# Designing a nanobody against a Balneolaceae response regulator

The target is a response regulator from Balneolaceae, possibly one domain of the full protein.

Target sequence: MSAQAKKILLVEDEEMTARLIIYRLKSLGYEAFHSKDGVNGLKKIRELQPDLVVLDVMLPGKSGFEILQELQEDDFIDERSIKVIMLSNKKRVEDVSRGFNLGAMEYVPKPFKMDEFLLRLNRVLNQ

Starting nanobody, numbered sequentially along the chain: EVQLVESGGGLVQAGGSLRLSCVASGITVEDNFLAWYRQPPGNERDWVATIGGDFLEYADSVKGRFTVSRDNAKNTLYLQMNSLEPEDTATYYCWDWDSQIWGQGTLVTVSS

The two are predicted to dock like this:
């Protein structure tokens, strides 16, 4: 019996970034899923229970911080060992600290180099 | 050093066509993810298309009208623009994902 591919959900509204990330994740053998807004993103986190979520902060509907706050309030992420990487152009110390306080394991600023992002993602998945 | 040099912009009537070129040095168009962006006057840059490996994707606003291609021997990326509309008026930029380098841009003006 072959091992199940890891499920990764990307919540990102920027079209080119989303398509390229999904392409790279699939080429590496992951099961990659995408949501372009925060409301559907939150719904998919609950339905798919992915192994890892790449979560943009600035999203239509609900922000990435609002999504994490809701998930932390009922321990959804911790109980299911869902790993979270924030992806954001918000670079201030307080924004980064907020992501980690809400349970993110990594915070990747935009713009980013794809190979560096994928390396960080792999490290998070194999912890 | 990575350099990207766009050319082929100009004035064209609505319904017309133009082909833009982006000559790369310091990287190869064959091995890199390259994109076209455009910046309408007074607005932010908008993504147009990206090509790399088997990846080829277009913004919805240009699908069916614009085609991206590469000439690996000339190390050149092309953007063929057909059925041009006044809303396509912009400075068009070539961009490389890995180096994060932009070209200087080439102006396209579509008159009604």
């Amino acid at each position: 019996m072959s091992a199940q591919a890891k499920k990764i959900l990307l919540v990102e509204d920027e079209e080119m970034t989303a398509r390229l990330i999904i392409y790279r994740l699939k080429s590496l053998g992951y099961e990659a899923f995408h949501s372009k807004d925060g409301v559907n993103g939150l719904k998919k986190i609950r339905e798919l229970q992915p192994d890892l979520v790449v979560l943009d902060v600035m999203l239509p509907g609900k922000s990435g911080f609002e999504i994490l706050q809701e998930l932390q309030e009922d321990d959804f992420i911790d109980e299911r060992s869902i790993k979270v990487i924030m992806l954001s152009n918000k670079k201030r110390v307080e924004d980064v600290s907020r992501g980690f306080n809400l349970g993110a394991m990594e915070y990747v600023p935009k713009p980013f180099k794809m190979d560096e992002f994928l390396l960080r993602l792999n490290r998070v998945l194999n912890q | 050093e990575v350099q990207l040099v766009e050319s082929g912009g100009g004035l064209v009537q609505a319904g017309g066509s133009l082909r833009l070129s982006c000559v790369a040095s310091g990287i190869t168009v064959e091995d890199n993810f390259l994109a076209w962006y455009r910046q309408p006057p007074g607005n932010e840059r908008d993504w147009v298309a990206t090509i790399g490996g088997d990846f080829l994707e277009y913004a919805d606003s240009v699908k069916g009208r614009f085609t991206v291609s590469r000439d690996n021997a000339k190390n050149t990326l092309y953007l063929q623009m057909n059925s041009l509309e006044p809303e396509d008026t912009a400075t068009y930029y070539c961009w490389d994902w890995d180096s994060q380098i932009w070209g200087q841009g080439t102006l396209v003006t579509v008159s009604s």

Every structure here is a computer model, and every effect on binding is predicted from those models rather than measured.

Round 1. The variant carrying F55->A, Y58->K and Q100->S is predicted to bind less strongly than the incumbent, which is the starting design. In the binder's CDR2, F55 lies against target R19, L20 and Y23, and Y58 makes a backbone hydrogen bond with target R19. Q100, in CDR3, rests on target P111. The variant cannot be placed reliably, so its contacts are unknown. Trading a ring for alanine's methyl group plausibly costs packing, but the three replacements cannot be separated.

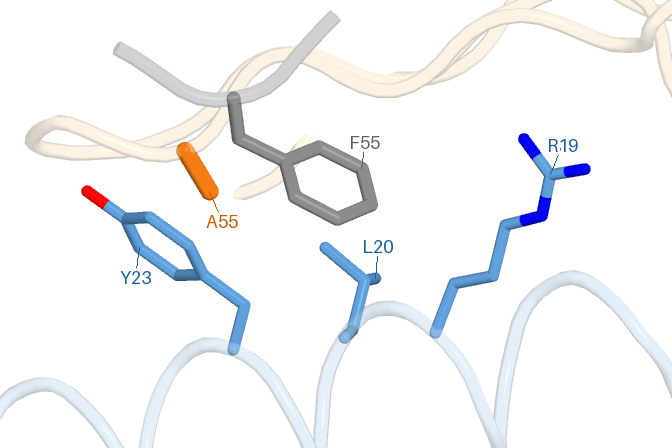
F55->A near target R19, L20 and Y23, with the old side chain in gray, the new in orange and target residues in blue. Each close-up shows one of several predicted models, with close polar atoms joined by dashes; a bond that most other predictions lack is treated as absent in the text.

Round 2. With F33->W, the binder should hold the target far less avidly than the incumbent does. F33, in CDR1, sits against L20 and Y23 on a target helix, and no dependable arrangement emerges with tryptophan. Both side chains are aromatic, so the larger double ring may simply fit poorly here.

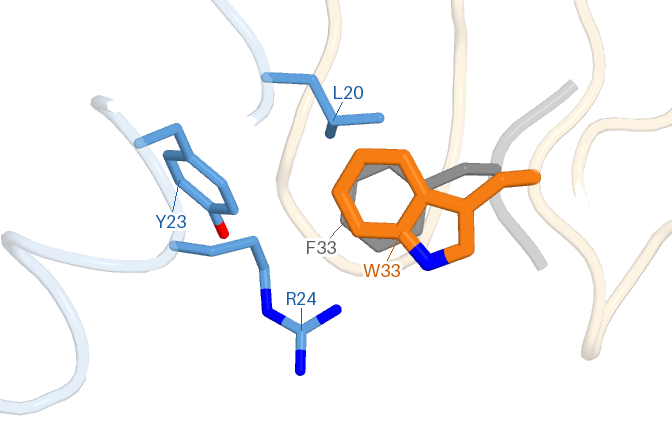
F33->W beside target L20, Y23 and R24.

Round 3. The predicted affinity of the G53->K, E57->N variant comes out far behind the incumbent's. In CDR2, G53 has no consistent contact with the target, while E57 lies along target R19 and forms a salt bridge with it. The variant's position is uncertain. Neutral asparagine cannot keep the charge pairing, and replacing glycine may strain the loop; either could matter.

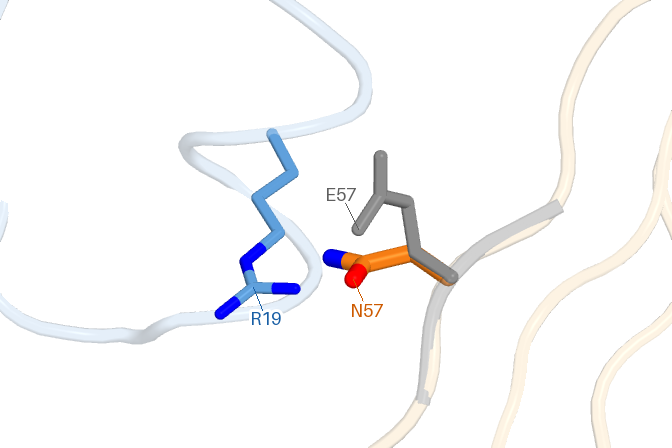
E57->N near target R19, with the variant superimposed on the incumbent's pose.

Round 4. The F55->I form is expected to perform far worse than the incumbent, and it finds no convincing fit. Isoleucine is hydrophobic, like phenylalanine, but branched rather than flat. Since this is the only replacement, it suggests that hydrophobicity alone is not enough to cover target R19, L20 and Y23.

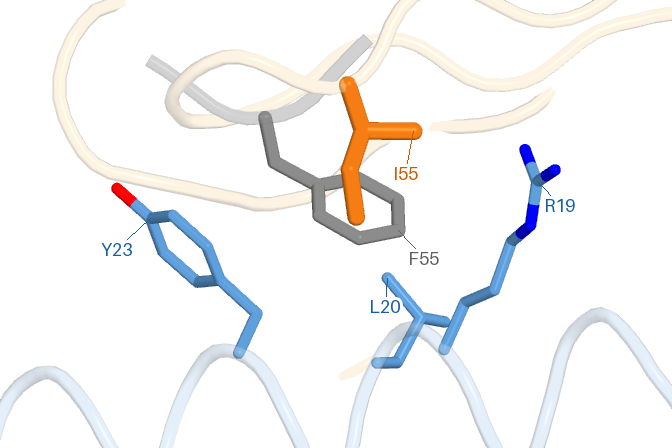
F55->I beside target R19, L20 and Y23.

Round 5. With D54->V, D98->Y and Q100->M, predicted binding weakens sharply. In the incumbent, D54 in CDR2 grazes target Y23, D98 in CDR3 grazes target K113, and Q100 meets target P111. All three become more hydrophobic, and two negative charges disappear. The old contacts are modest and the new ones cannot be modelled reliably, so they leave the size of the loss unexplained.

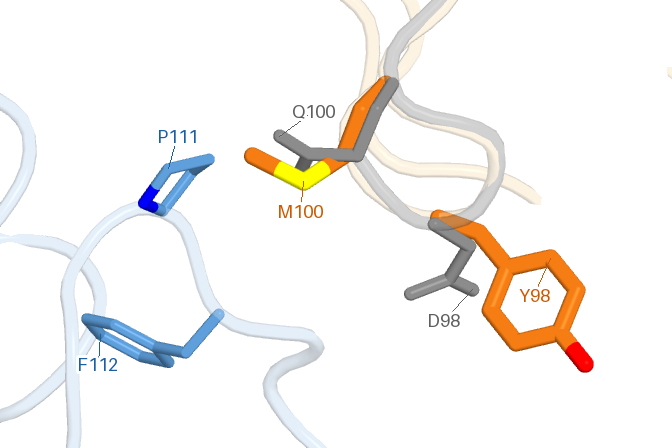
D98->Y and Q100->M near target P111 and F112, with the variant overlaid on the incumbent's pose.

Round 6. For F55->V with Y58->N, the prediction is strongly unfavorable, and the binder has no well-defined placement. Valine is branched like isoleucine and smaller still, so it probably covers target L20 and Y23 poorly. That agrees with round 4, although a contribution from replacing Y58, which hydrogen-bonds with target R19, cannot be excluded.

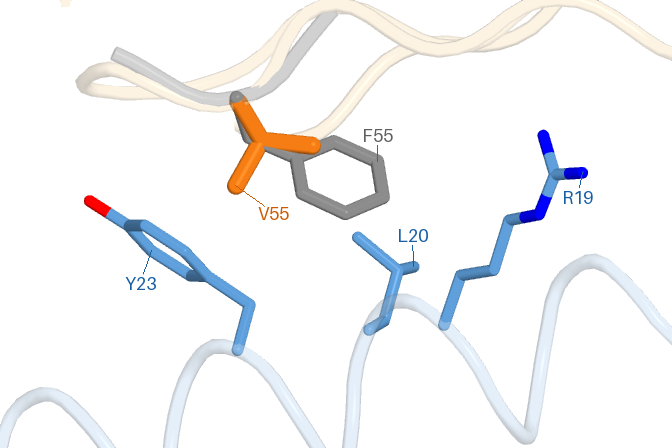
F55->V beside target R19, L20 and Y23.

Round 7. A variant combining G52->N, D54->Q and F55->Y is computed to bind far less strongly than the incumbent. The binder's G52 and D54 only brush target Y23, whereas F55 lies against it. Tyrosine preserves the ring, but the neighboring replacements add bulk and might reshape CDR2. With no trustworthy model of the complex, no single replacement can be blamed.

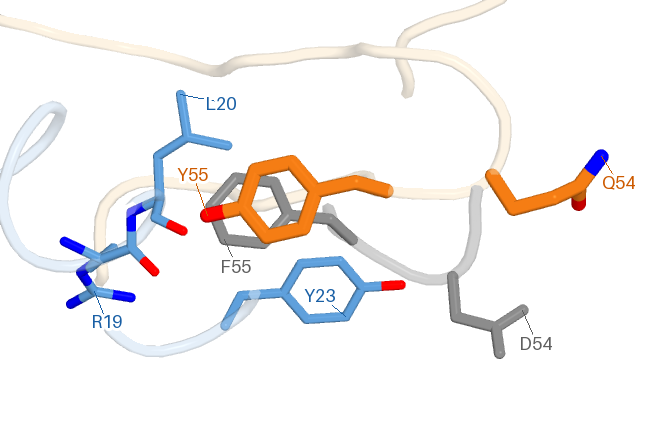
F55->Y and D54->Q near target R19, L20 and Y23.

Round 8. The binder with E57->L, D98->Y and Q100->I should bind far less avidly than the incumbent. Leucine cannot reproduce E57's salt bridge with target R19, tyrosine removes an acid near target K113, and isoleucine changes the side chain facing target P111. The new contacts are unresolved. Losing acids beside basic target residues is a plausible cost, though unproven. The starting design remains the incumbent.

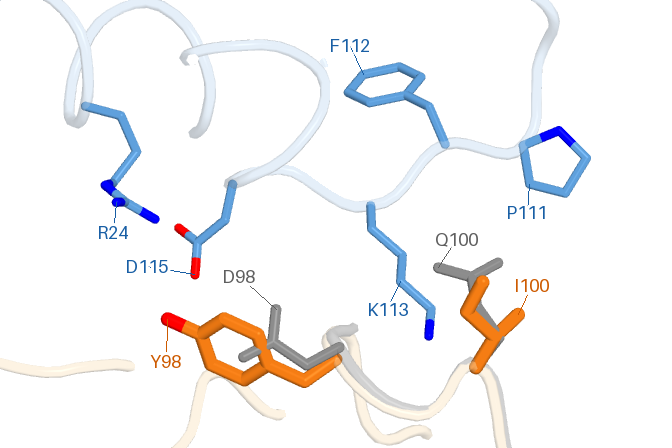
D98->Y and Q100->I near target R24, P111, F112, K113 and D115, with the variant placed on the incumbent's pose.

Round 9. The predicted affinity of the F33->Y variant comes out ahead of the incumbent's. The ring stays against target L20, gives up its packing on target Y23, and now hydrogen-bonds to target R24. Binder T50 also comes to rest on target M16. Tyrosine seems to suit this spot because it offers a hydrophobic face to the leucine and a hydroxyl to the arginine, with less bulk than tryptophan. This variant becomes the incumbent.

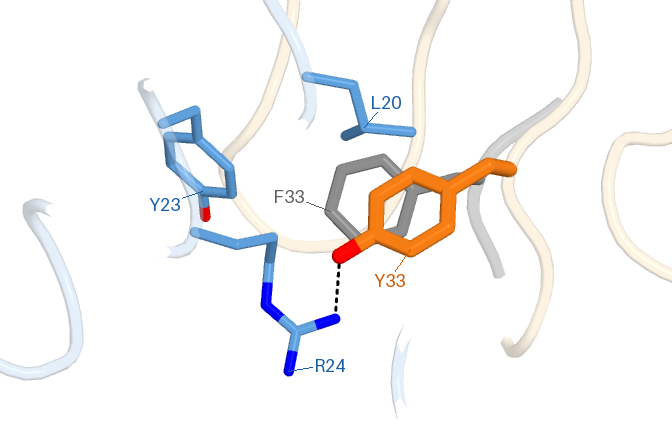
F33->Y beside target L20, Y23 and R24.

Round 10. The D54->E, E57->M form performs about on a par with the incumbent in the predictions. The longer E54 lies against target Y23 and makes a backbone hydrogen bond with it. M57 trades the salt bridge for packing across target E15, M16 and R19. Binder Y33 gains packing on target Y23 and R24, and binder D98 hydrogen-bonds to the backbone of target M114. However, framework residue W47 loses target E15 and R19, and Y58 loses its hydrogen bond. Gains and losses appear to cancel, so the salt bridge can be spared in this setting. Neither replacement is kept.

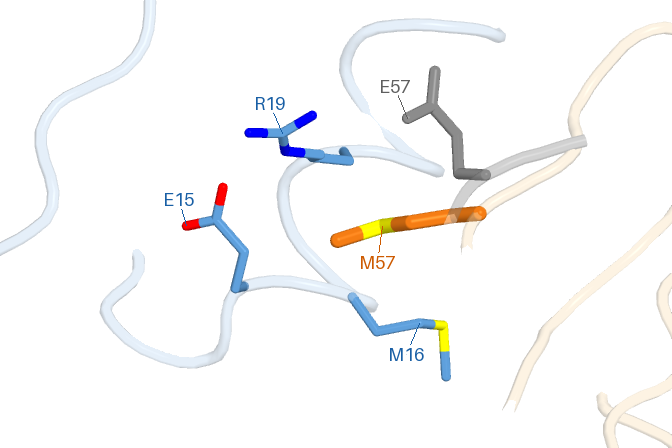
E57->M beside target E15, M16 and R19.

Round 11. With F55->Y and E57->D, predicted binding improves. Binder Y55 still covers target L20 and Y23, and the shorter D57 keeps the salt bridge to target R19, though neither packs against that arginine any longer. The ring and the charge both survive, but the contacts show no obvious source of the gain, and the credit belongs to the pair. Tyrosine can evidently work at 55, despite round 7. Both replacements enter the incumbent.

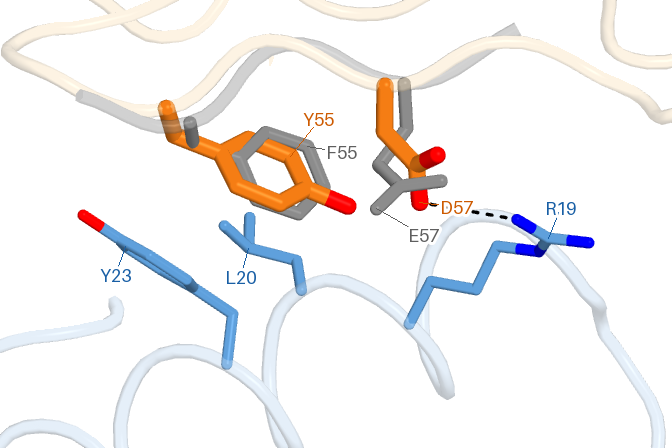
F55->Y and E57->D near target R19, L20 and Y23.

Round 12. The reversal Y33->F receives a strongly unfavorable prediction. Phenylalanine still meets target L20, but the hydrogen bond to target R24 is gone, as is the contact between binder T50 and target M16. Only a hydroxyl has been removed, and the contacts gained in round 9 go with it. This is good evidence that the hydroxyl helps seat the binder, so Y33 stays.

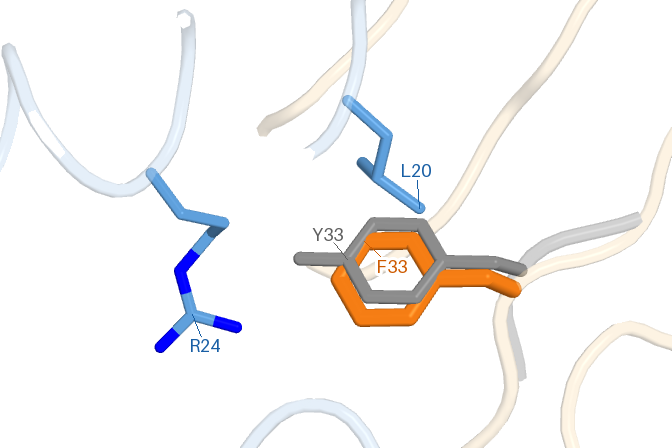
Y33->F beside target L20 and R24.

Round 13. The Y33->N, Q100->K variant is predicted to bind far less strongly than the incumbent, with no reliable orientation on the target. Asparagine can form hydrogen bonds, but it lacks tyrosine's reach toward target R24 and its ring for target L20. Lysine brings a positive charge beside target P111, which has lysines nearby. Either replacement could be responsible.

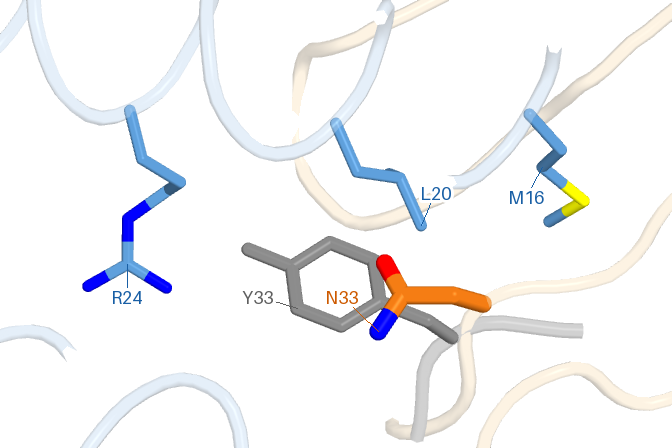
Y33->N near target M16, L20 and R24.

Round 14. With W95->F and Q100->F, the binder should hold on far less avidly than the incumbent. In CDR3, F95 contacts target M16 as tryptophan does, and F100 reaches target K110 as well as P111. Binder A35 gains packing on target M16, and binder W97 a hydrogen bond to target T17. Meanwhile, target R19 loses its hydrogen bond with Y58 and its salt bridge with framework D60, though it also escapes the like charge of binder K63. The added packing apparently fails to compensate, but these shifts do not clearly explain so large a drop.

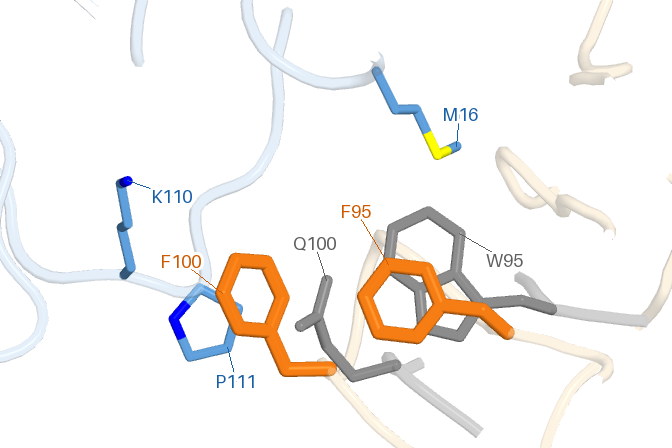
Q100->F and W95->F near target M16, K110 and P111.

Round 15. The computed affinity of the Y58->D variant comes out about even with the incumbent's. The backbone hydrogen bond with target R19 persists. A bond made through the main chain need not depend on the side chain, which probably explains why such different residues serve equally well. The incumbent is unchanged.

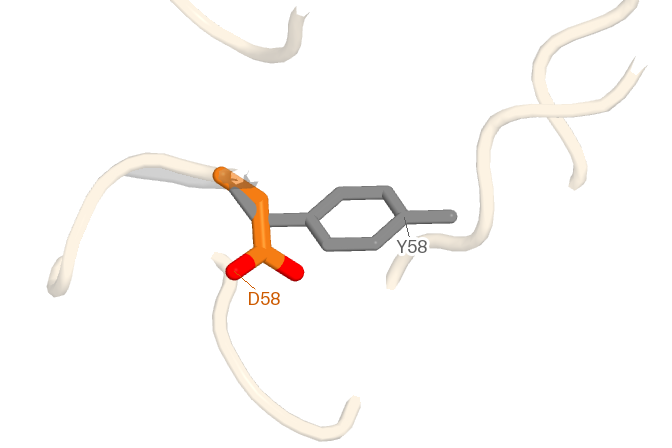
Y58->D, with no target residue near enough to be drawn.

Round 16. The form with Y58->D, W95->R and Q100->D is expected to perform better than the incumbent. R95 exchanges packing on target M16 for a salt bridge with target E14, D100 stays against target P111, and D58 now only skims target R19. Binder A35 picks up M16, binder D98 forms a salt bridge with target K113, and binder W97 swaps packing on target T17 for a hydrogen bond. As in round 14, binder D60 and K63 part from R19. Since Y58->D alone is neutral, the gain probably comes from the CDR3 pair, which matches the local charges better. All three replacements are carried forward.

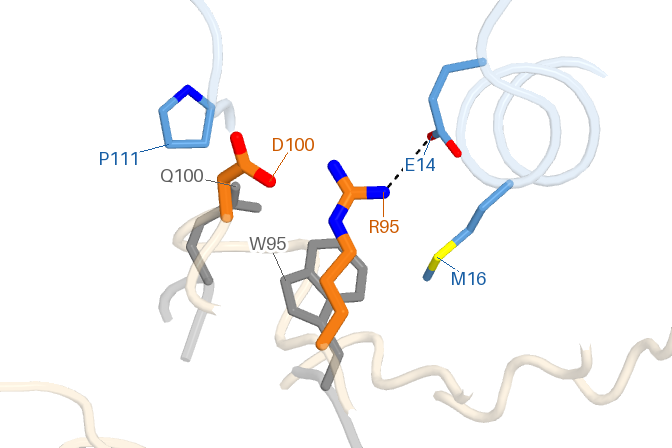
W95->R and Q100->D near target E14, M16 and P111.

Round 17. With R95->F and D100->Y, predicted binding weakens greatly. F95 returns to packing on target M16 and gives up the salt bridge with target E14, while Y100 lies against target K110 and P111. As in round 14, aromatic rings at both positions make contacts yet fare poorly. This suggests that charge complementarity is worth more here than added hydrophobic surface, although the two replacements cannot be weighed separately. Neither is kept.

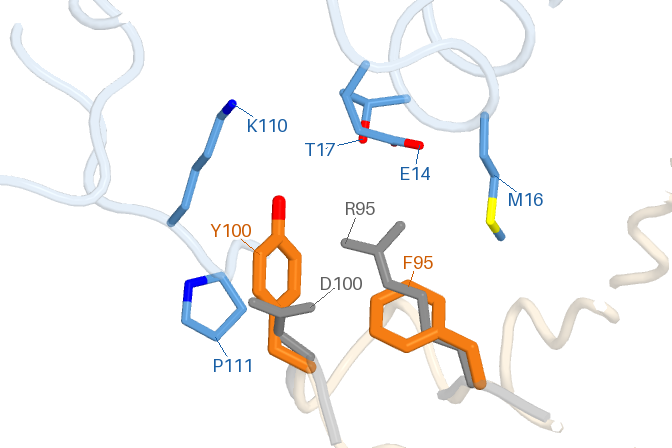
D100->Y and R95->F near target E14, M16, T17, K110 and P111.

The best design overall comes from round 16 and carries F33->Y, F55->Y, E57->D, Y58->D, W95->R and Q100->D. It is predicted to bind far better than the starting nanobody, and its interface is modelled with confidence.

Final sequence: EVQLVESGGGLVQAGGSLRLSCVASGITVEDNYLAWYRQPPGNERDWVATIGGDYLDDADSVKGRFTVSRDNAKNTLYLQMNSLEPEDTATYYCRDWDSDIWGQGTLVTVSS

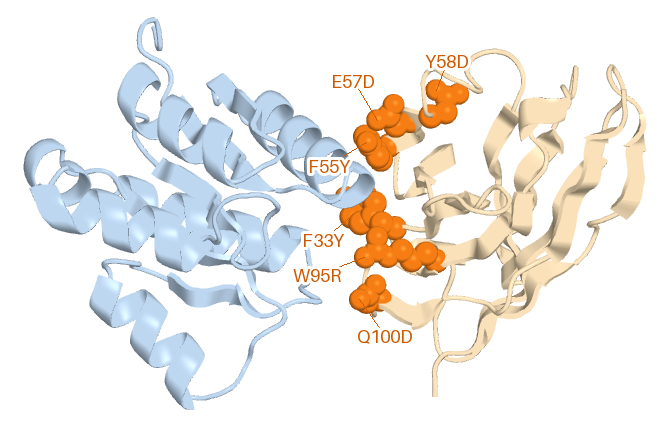
The final complex, with the target in pale blue, the binder in pale orange and side chains that differ from the start as orange spheres.

The predictions favor a binder that covers the target's helical patch of M16, L20 and Y23 with aromatic rings. The clearest preference is tyrosine at binder position 33, which packs against target L20 and M114 and hydrogen-bonds to R24. Position 55 favors a phenylalanine or tyrosine over target L20 and Y23. Binder W97 spans target M16, L20, F112 and M114 and hydrogen-bonds to T17, while binder A35, Y37, W47 and T50 surround target M16. These five are never replaced, so their importance is inferred from contacts alone.

Around that core, the predictions favor complementary charges: binder D57 for target R19, R95 for target E14, and D98 for target K113. Binder Y37 also hydrogen-bonds to E14, and D100 sits beside target P111. Position 58 accepts tyrosine or aspartate, and methionine at 57 is tolerated alongside E54.

The predictions argue against tryptophan or loss of the hydroxyl at 33, aliphatic side chains at 55, and phenylalanine at 95 paired with a ring at 100. Variants that replace G52, G53 or D98 also fare badly, but always in company with other replacements, so those warnings are less certain.